# A helical minibinder against a CAAX protease self-immunity protein

This site asks a binder to cover a long, mostly nonpolar helical surface with arginines along its borders. Oily side chains must fit together without crowding, while charged groups need either a partner or access to water. The target is a CAAX protease self-immunity protein from Carboxydocella, possibly just one domain of it, and the binder has 79 residues and two main helices.

Target sequence: MEMMAAALAAVIAWSVNRRTQTESGWRTAILLAPLIEELAKTGFAKILSAQVLPVHLYFGLIEAIYDAWAKPERHLLPALLSLLSHGFFGYLTVKSGILAALFAHFSWNGLIWYMQRRRQNAGNILL

Starting binder: MSKLGVTPLEGMAFLLGPTITILENLLRVMQRVLARLPPGSPAAENLEEDIEELKEIIQGAKDFRRDIKKVLAAEEAAS

Predicted complex (target, then binder):
């Protein structure tokens, strides 16, 4: 059931993310996408009576496989980061509740955005 | 949002600490694996590139957390 819950969460999150990315900027990437993903992972885990942490780990694996397929050059680091980050979000959900996982996920996506801007600007970035 | 007792920036700053720790632990593991690979092999070269990228990510995360804390401090001083 865990793998099914993760697959359903990935389909829902991917569908919503595809629609919003074409029309929105950083607020969608940093806040809305993590919100949808965390709600879907934990929501489908509950609906299917699956364990939350394994669902998050399978979601991270699915994401890692998709990224490797889309960009087949050396992708070990992205795969490791995907597994670690979603494992961390799952751990936080179980130990501290979904809000802690949301803030950690916001931090992760915010960091990606920050690094992209920093590289483009070749200088400091203000928040 | 203030009803939650934590703004998104405050939550992000708090969670970046453990995030940086996790990334630093991954870096240590990758460096130990590298030490066991034949020098100059394709696997070692690929891992070295990933290690350098992870170092950049870790430094970026530390800088991001510092910048968030500066924004939070400025907001507090203005209120």
């Amino acid at each position: 059931m865990e793998m099914m819950a993760a697959a359903l969460a990935a389909v829902i999150a991917w569908s919503v993310n595809r629609r919003t990315q074409t029309e929105s900027g950083w607020r969608t990437a940093i806040l809305l996408a993590p919100l949808i993903e965390e709600l879907a992972k934990t929501g489908f885990a509950k609906i299917l009576s699956a364990q939350v942490l394994p669902v998050h780990l399978y979601f991270g694996l699915i994401e890692a496989i998709y990224d490797a397929w889309a960009k087949p050059e050396r992708h070990l680091l992205p795969a490791l980061l995907s597994l670690l980050s979603h494992g961390f979000f799952g751990y936080l959900t179980v130990k501290s509740g979904i809000l802690a996982a949301l803030f950690a996920h916001f931090s992760w996506n915010g960091l990606i955005w920050y690094m992209q801007r920093r590289r483009q600007n070749a200088g400091n970035i203000l928040l | 949002m203030s009803k939650l007792g934590v703004t998104p920036l405050e939550g992000m700053a708090f969670l970046l600490g453990p995030t940086i720790t996790i990334l630093e632990n991954l870096l240590r593991v990758m460096q130990r694996v590298l030490a066991r690979l034949p020098p100059g092999s394709p696997a070692a070269e690929n891992l070295e590139e990933d290690i350098e990228e992870l170092k950049e990510i870790i430094q970026g995360a530390k800088d991001f957390r510092r910048d968030i804390k500066k924004v939070l401090a400025a907001e507090e001083a203005a209120s």

All structures and binding outcomes here are computed predictions, and none comes from an experiment. Each round changes the parent, the best design so far. Changed residues always belong to the binder, and the residues they contact belong to the target.

## Along helix 2

Round 1 is Asn46Asp, at a helix 2 residue that only grazes Arg74 in a target loop. Predicted affinity is essentially unchanged, and the starting design remains the parent. The aspartate forms a salt bridge with Arg74, but pairing charges that water already solvates often gains little.

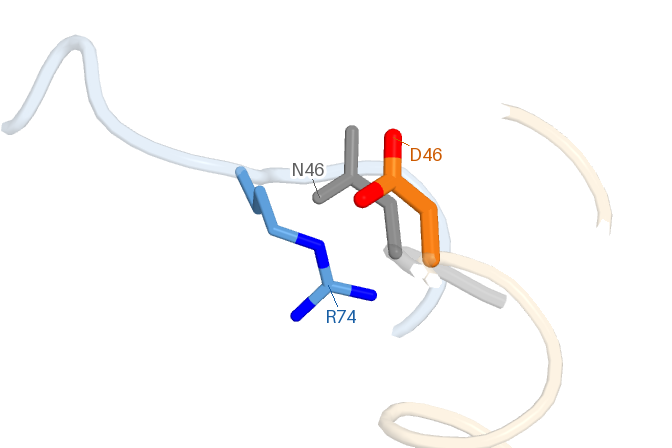
Asn46Asp near Arg74, with the old side chain in gray, the new one in orange and target residues in blue. The close-ups each come from a single predicted structure, whose polar contacts are dashed; only those that persist from model to model count as bonds in the text.

Round 2, Leu54Trp, replaces a leucine that rests against the target's Leu77. Predicted affinity decreases sharply, and the change is discarded. The complex can no longer be modelled with confidence, so the new contacts are unknown; the indole may simply be too large for the space.

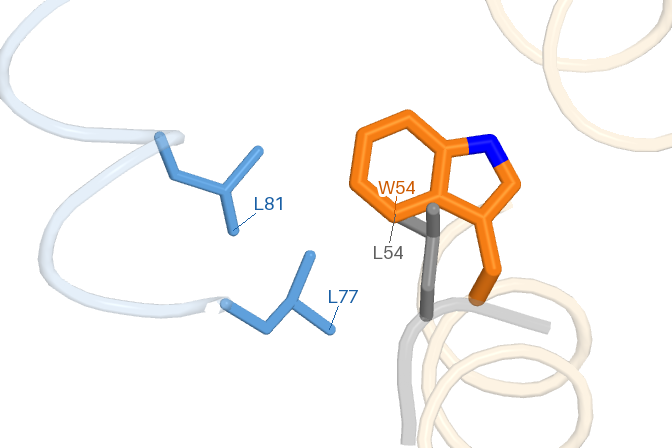
Leu54Trp with the target's Leu77 and Leu81.

Round 3 tries Val71Trp late in helix 2, where valine has no lasting contact with the target. The score rates it level with the parent, which stays. Tryptophan finds no steady partner either, so its extra surface probably goes unused.

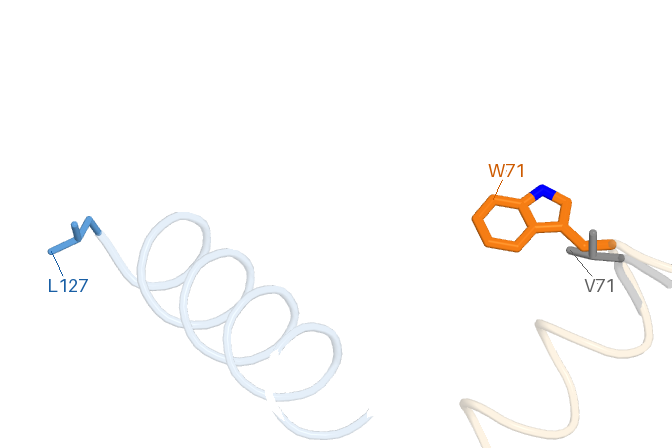
Val71Trp with the target's Leu127.

Round 4 returns to the leucine against the target's Leu77 with Leu54Phe. This is expected to reduce affinity greatly and is rejected. Again no reliable binding arrangement emerges. Two aromatic replacements with the same result suggest that this position cannot accommodate a bulky, rigid ring.

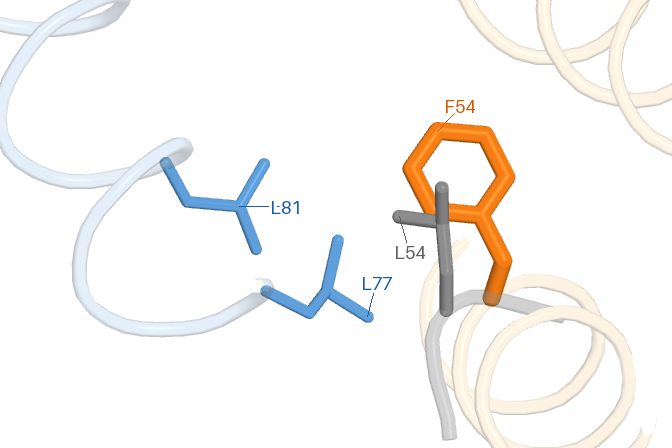
Leu54Phe with the target's Leu77 and Leu81.

## Helix 1 and the target's aromatic residues

Round 5 combines Ile22His/Glu49Met. Ile22, in helix 1, lies against the target's Phe88, while Glu49, in helix 2, forms a salt bridge with Arg74. The pair is inferior by the score and is dropped. His22 still meets Phe88, Met49 merely brushes His75, and the binder's Glu53 loses its salt bridge to Arg119. A polar ring on an oily surface or the lost charge pairs could be responsible; the round cannot separate them.

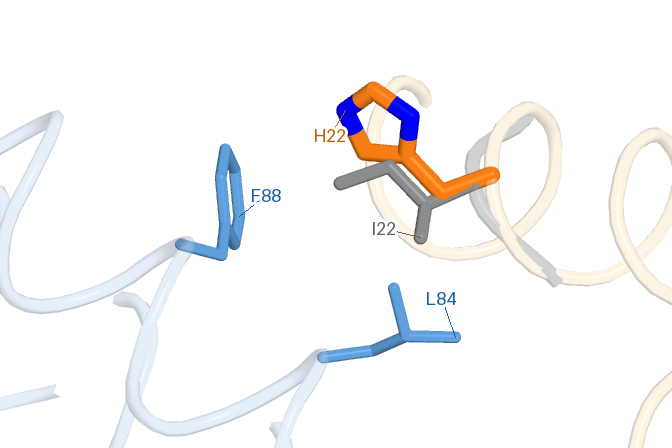
Ile22His with the target's Leu84 and Phe88.

Round 6, Thr19Ile, alters a helix 1 threonine that sits on the target's Trp108. Predicted affinity increases, and this design becomes the parent. Ile19 keeps Trp108 and also reaches Phe88. Isoleucine is branched like threonine but longer and without a hydroxyl, which probably suits a space flanked by aromatic rings.

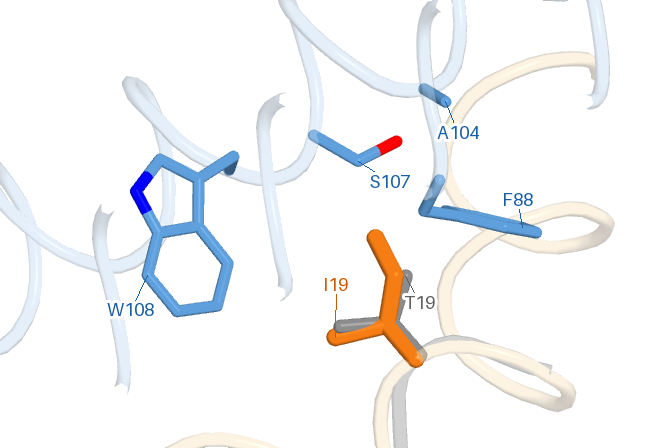
Thr19Ile among the target's Phe88, Ala104, Ser107 and Trp108.

Round 7 makes Leu15Tyr one turn earlier, where leucine touches the target's Phe103 and Ala104. The change is expected to enhance affinity and is carried forward. Tyr15 retains both partners and adds Leu92 and Ala100, while the binder's Ile19 now also meets Ser107. The small target alanines likely leave a hollow that the broad ring covers better.

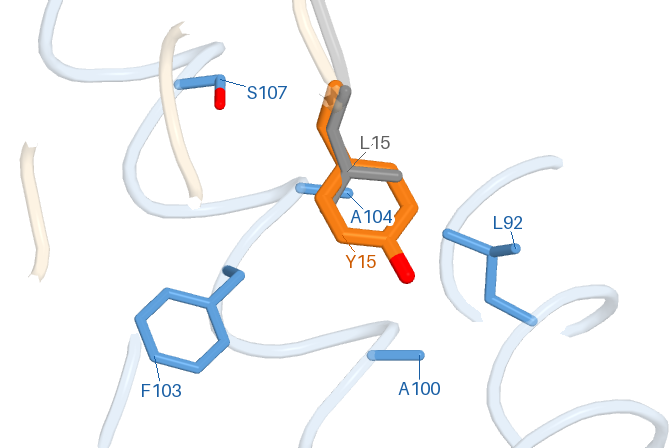
Leu15Tyr with the target's Leu92, Ala100, Phe103 and Ala104.

Round 8 introduces Pro8Arg/Gly11Glu near the start of helix 1. Both original residues lightly touch the target's Phe103, and Gly11 also skims Ser107. The variant is superior by the score and takes over as parent. Arg8 lies against Trp26 and Phe103, and Glu11 against Phe103. Longer side chains may cover these rings better, and replacing glycine may steady the helix, but neither change can be credited alone.

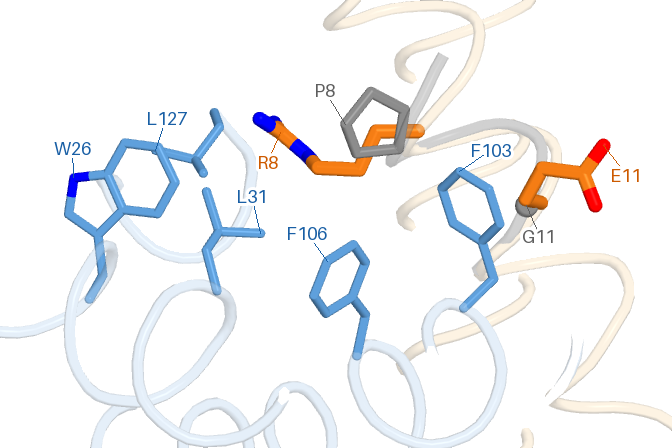
Pro8Arg/Gly11Glu with the target's Trp26, Phe103 and Phe106.

## The margins of helix 2

Round 9, Glu49Asp, shortens a side chain paired with the target's Arg74. Predicted affinity holds steady, so the parent is retained. Asp49 leans on His75 instead. The binder's Asp50 also leaves Arg74, hydrogen bonding to His75 and the backbone of Leu76. One set of polar contacts appears to substitute for another.

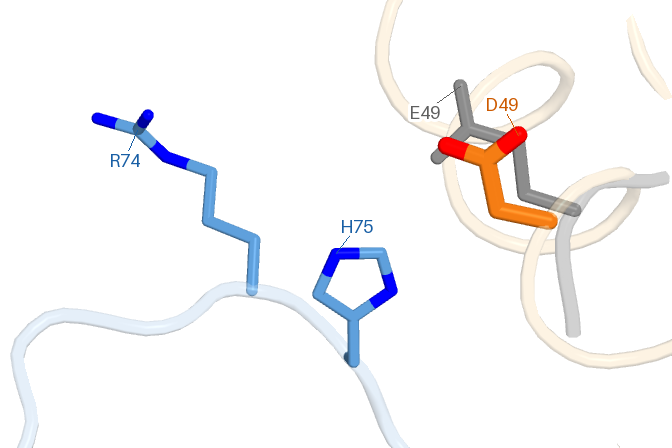
Glu49Asp beside the target's Arg74 and His75.

In round 10, Glu53Met replaces a glutamate lying against the target's Leu77. No real effect on affinity is expected, and the change is set aside. Methionine keeps that contact, suggesting that either side chain's carbons can supply it. The binder's Glu49 and Asp50 lose their salt bridges to Arg74, while Asn46 and Glu49 engage His75.

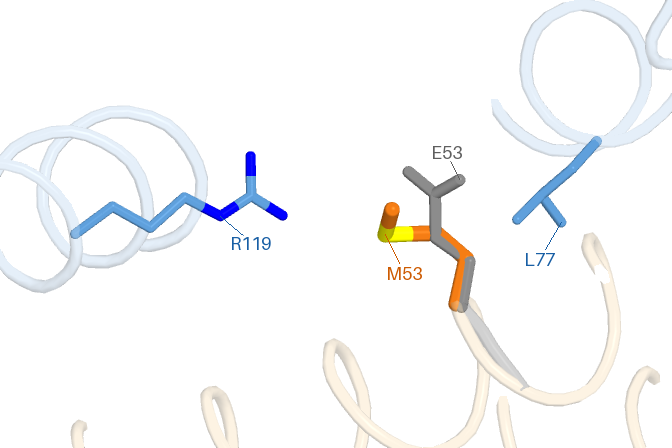
Glu53Met with the target's Leu77 and Arg119.

Round 11 tests Leu47Trp, at a position without a regular target partner. It ties with the parent by the score and is not adopted. Trp47 reaches Leu76, and the binder's nearby polar residues again trade Arg74 for His75. The added contact may be too peripheral to matter.

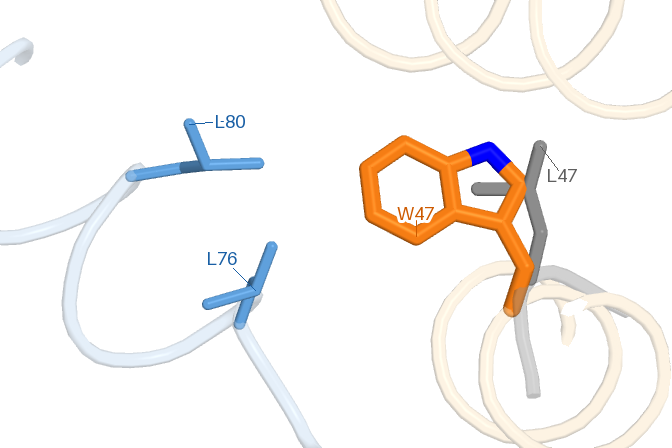
Leu47Trp with the target's Leu76 and Leu80.

Round 12, Asp67Trp, replaces an aspartate that hydrogen bonds to the target's Tyr114. Predicted affinity barely moves, leaving the parent in place. The indole settles on Ile125 and Leu127 at the target's C terminus, and the binder's Phe64 also gains Leu127. This packing may only offset the lost hydrogen bond.

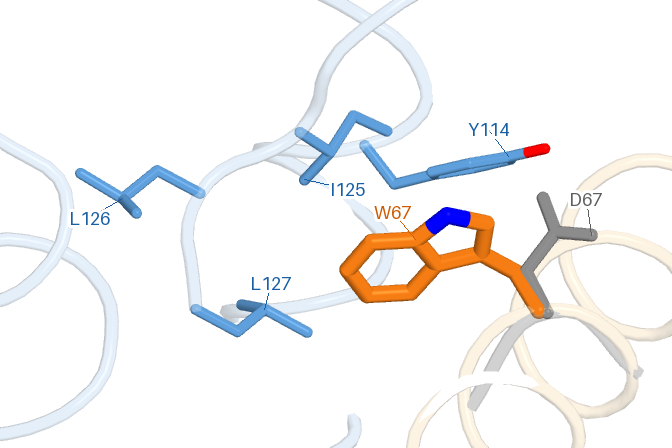
Asp67Trp with the target's Tyr114, Ile125 and Leu127.

Round 13 is Asn46Glu; in the current parent, Asn46 has a hydrogen bond involving backbone with the target's Arg74. The two designs are comparable by the score, so the parent stands. Glu46 holds no steady contact. Together with Asn46Asp, this suggests that the position contributes little whether or not it engages the arginine.

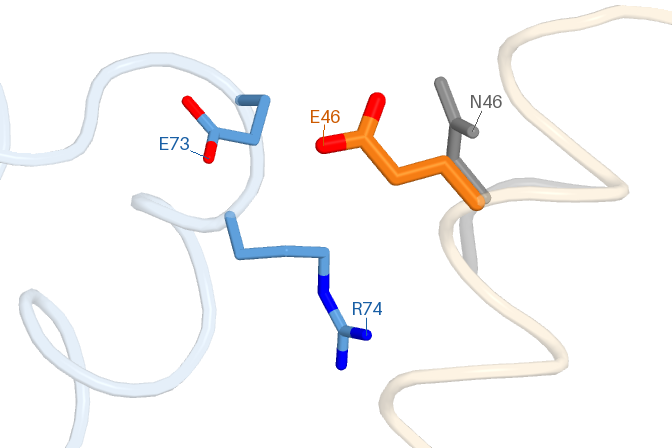
Asn46Glu near the target's Glu73 and Arg74.

Asp63Ser, in round 14, replaces a residue that rests on the target's Tyr114 and pairs with Arg118. Affinity is expected to stay about the same, and the change is not kept. Serine touches and hydrogen bonds to Tyr114. Elsewhere, the binder's Glu56 pairs with Arg119 and Asp50 releases Arg74. These border interactions again look interchangeable.

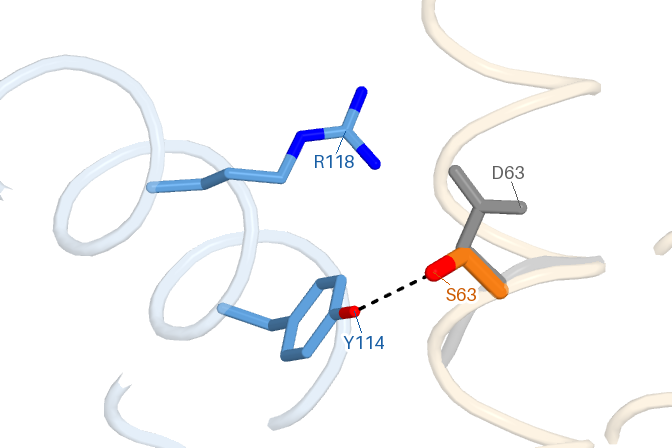
Asp63Ser with the target's Tyr114 and Arg118.

## Nonpolar positions on both helices

Round 15 joins Met30Phe/Asn46Glu. Met30, in helix 1, contacts the target's Leu77, and Asn46 has its hydrogen bond with Arg74. Predicted affinity shows no clear shift, and the parent continues. Phe30 touches both Leu77 and Leu80, while Glu46 again lacks a partner. Since Asn46Glu alone is neutral, the ring seems tolerated without adding much.

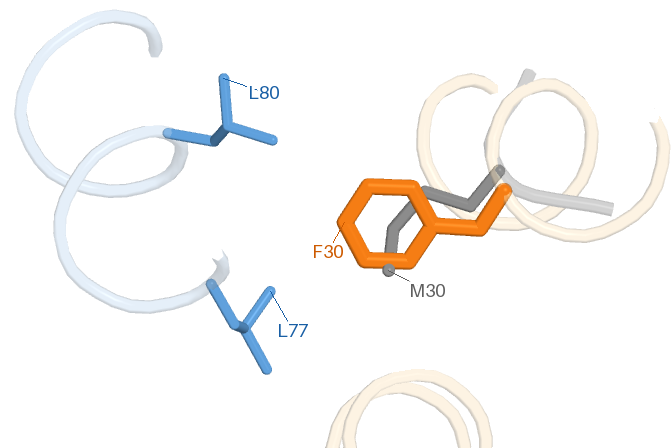
Met30Phe with the target's Leu77 and Leu80.

Round 16 makes Leu9Phe early in helix 1, where leucine has no persistent target contact. Predicted affinity decreases, so Leu9 stays. Phenylalanine makes no steady contact either, and the contacts do not explain the loss.

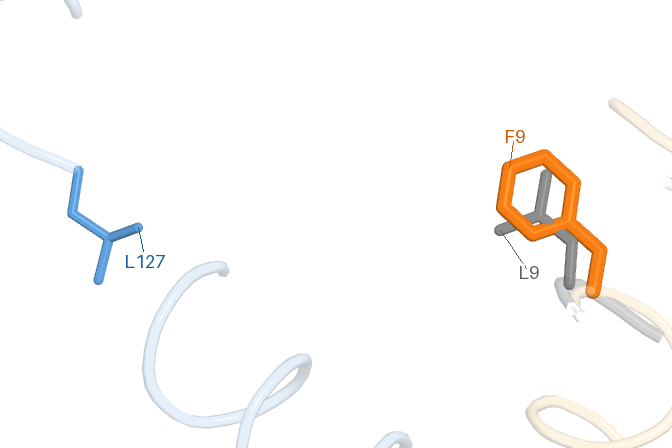
Leu9Phe with the target's Leu127.

Round 17, Ile57Val, trims a helix 2 residue that lightly touches the target's Leu77, Leu81, Leu111 and Met115. The score does not distinguish it from the parent, which is kept. Valine still grazes Leu111 and Met115, so the faint contacts it gives up were probably worth little.

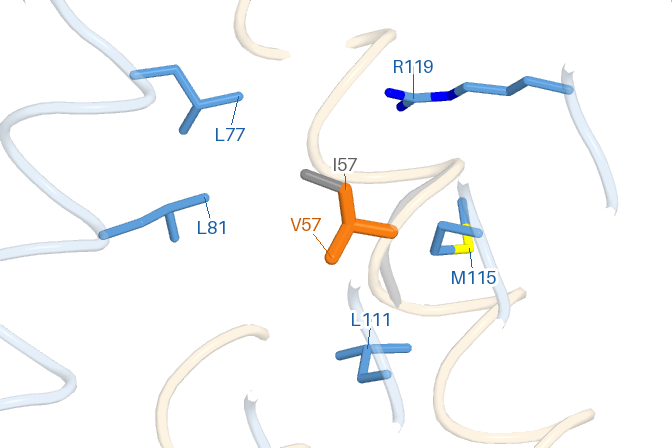
Ile57Val among the target's Leu77, Leu81, Leu111 and Met115.

Round 18 tries Leu54Val, again at the leucine against the target's Leu77. Predicted affinity is about equal, and the parent is unchanged. Val54 keeps Leu77. The binder's Leu26 and Met30 lose Leu80 and Leu77 respectively, while Glu56 pairs with Arg119. Tolerance of valine supports the inference that the aromatic replacements here are too bulky.

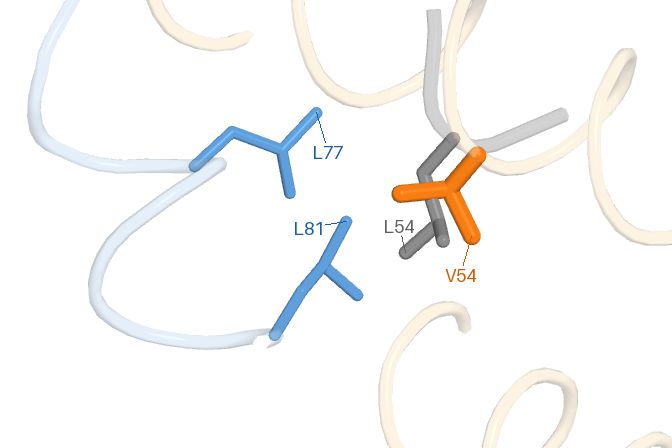
Leu54Val with the target's Leu77 and Leu81.

## The whole interface

The best design is the parent from round 8, carrying Pro8Arg/Gly11Glu/Leu15Tyr/Thr19Ile. It is far superior to the start by the score, and its interface is modelled with confidence.

Final binder: MSKLGVTRLEEMAFYLGPIITILENLLRVMQRVLARLPPGSPAAENLEEDIEELKEIIQGAKDFRRDIKKVLAAEEAAS

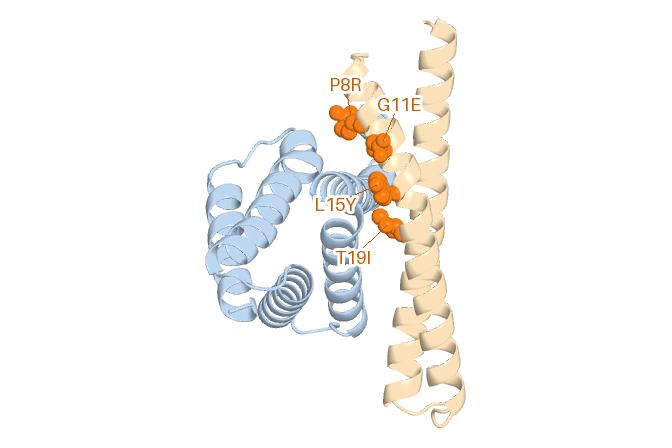
The final complex, with the target in pale blue, the binder in pale orange and side chains that differ from the start as orange spheres.

The predictions favor fuller coverage of the target's aromatic surface by helix 1. That means a branched nonpolar residue at binder position 19, against Phe88 and Trp108, and tyrosine at 15, spanning Leu92, Ala100, Phe103 and Ala104. Arg8 and Glu11 are favored as a pair near Trp26 and Phe103.

The binder's Met12, Leu16, Leu23, Leu26, Ala61 and Phe64 supply further packing, although their importance is untested. Position 54, against the target's Leu77, suits a modest aliphatic side chain such as leucine or valine.

The predictions argue strongly against large aromatic rings at binder position 54, and also against phenylalanine at 9 and the Ile22His/Glu49Met combination. Rearranging polar contacts around the target's Arg74, Tyr114 and Arg118, or adding tryptophans along the margins, brings no expected gain in affinity.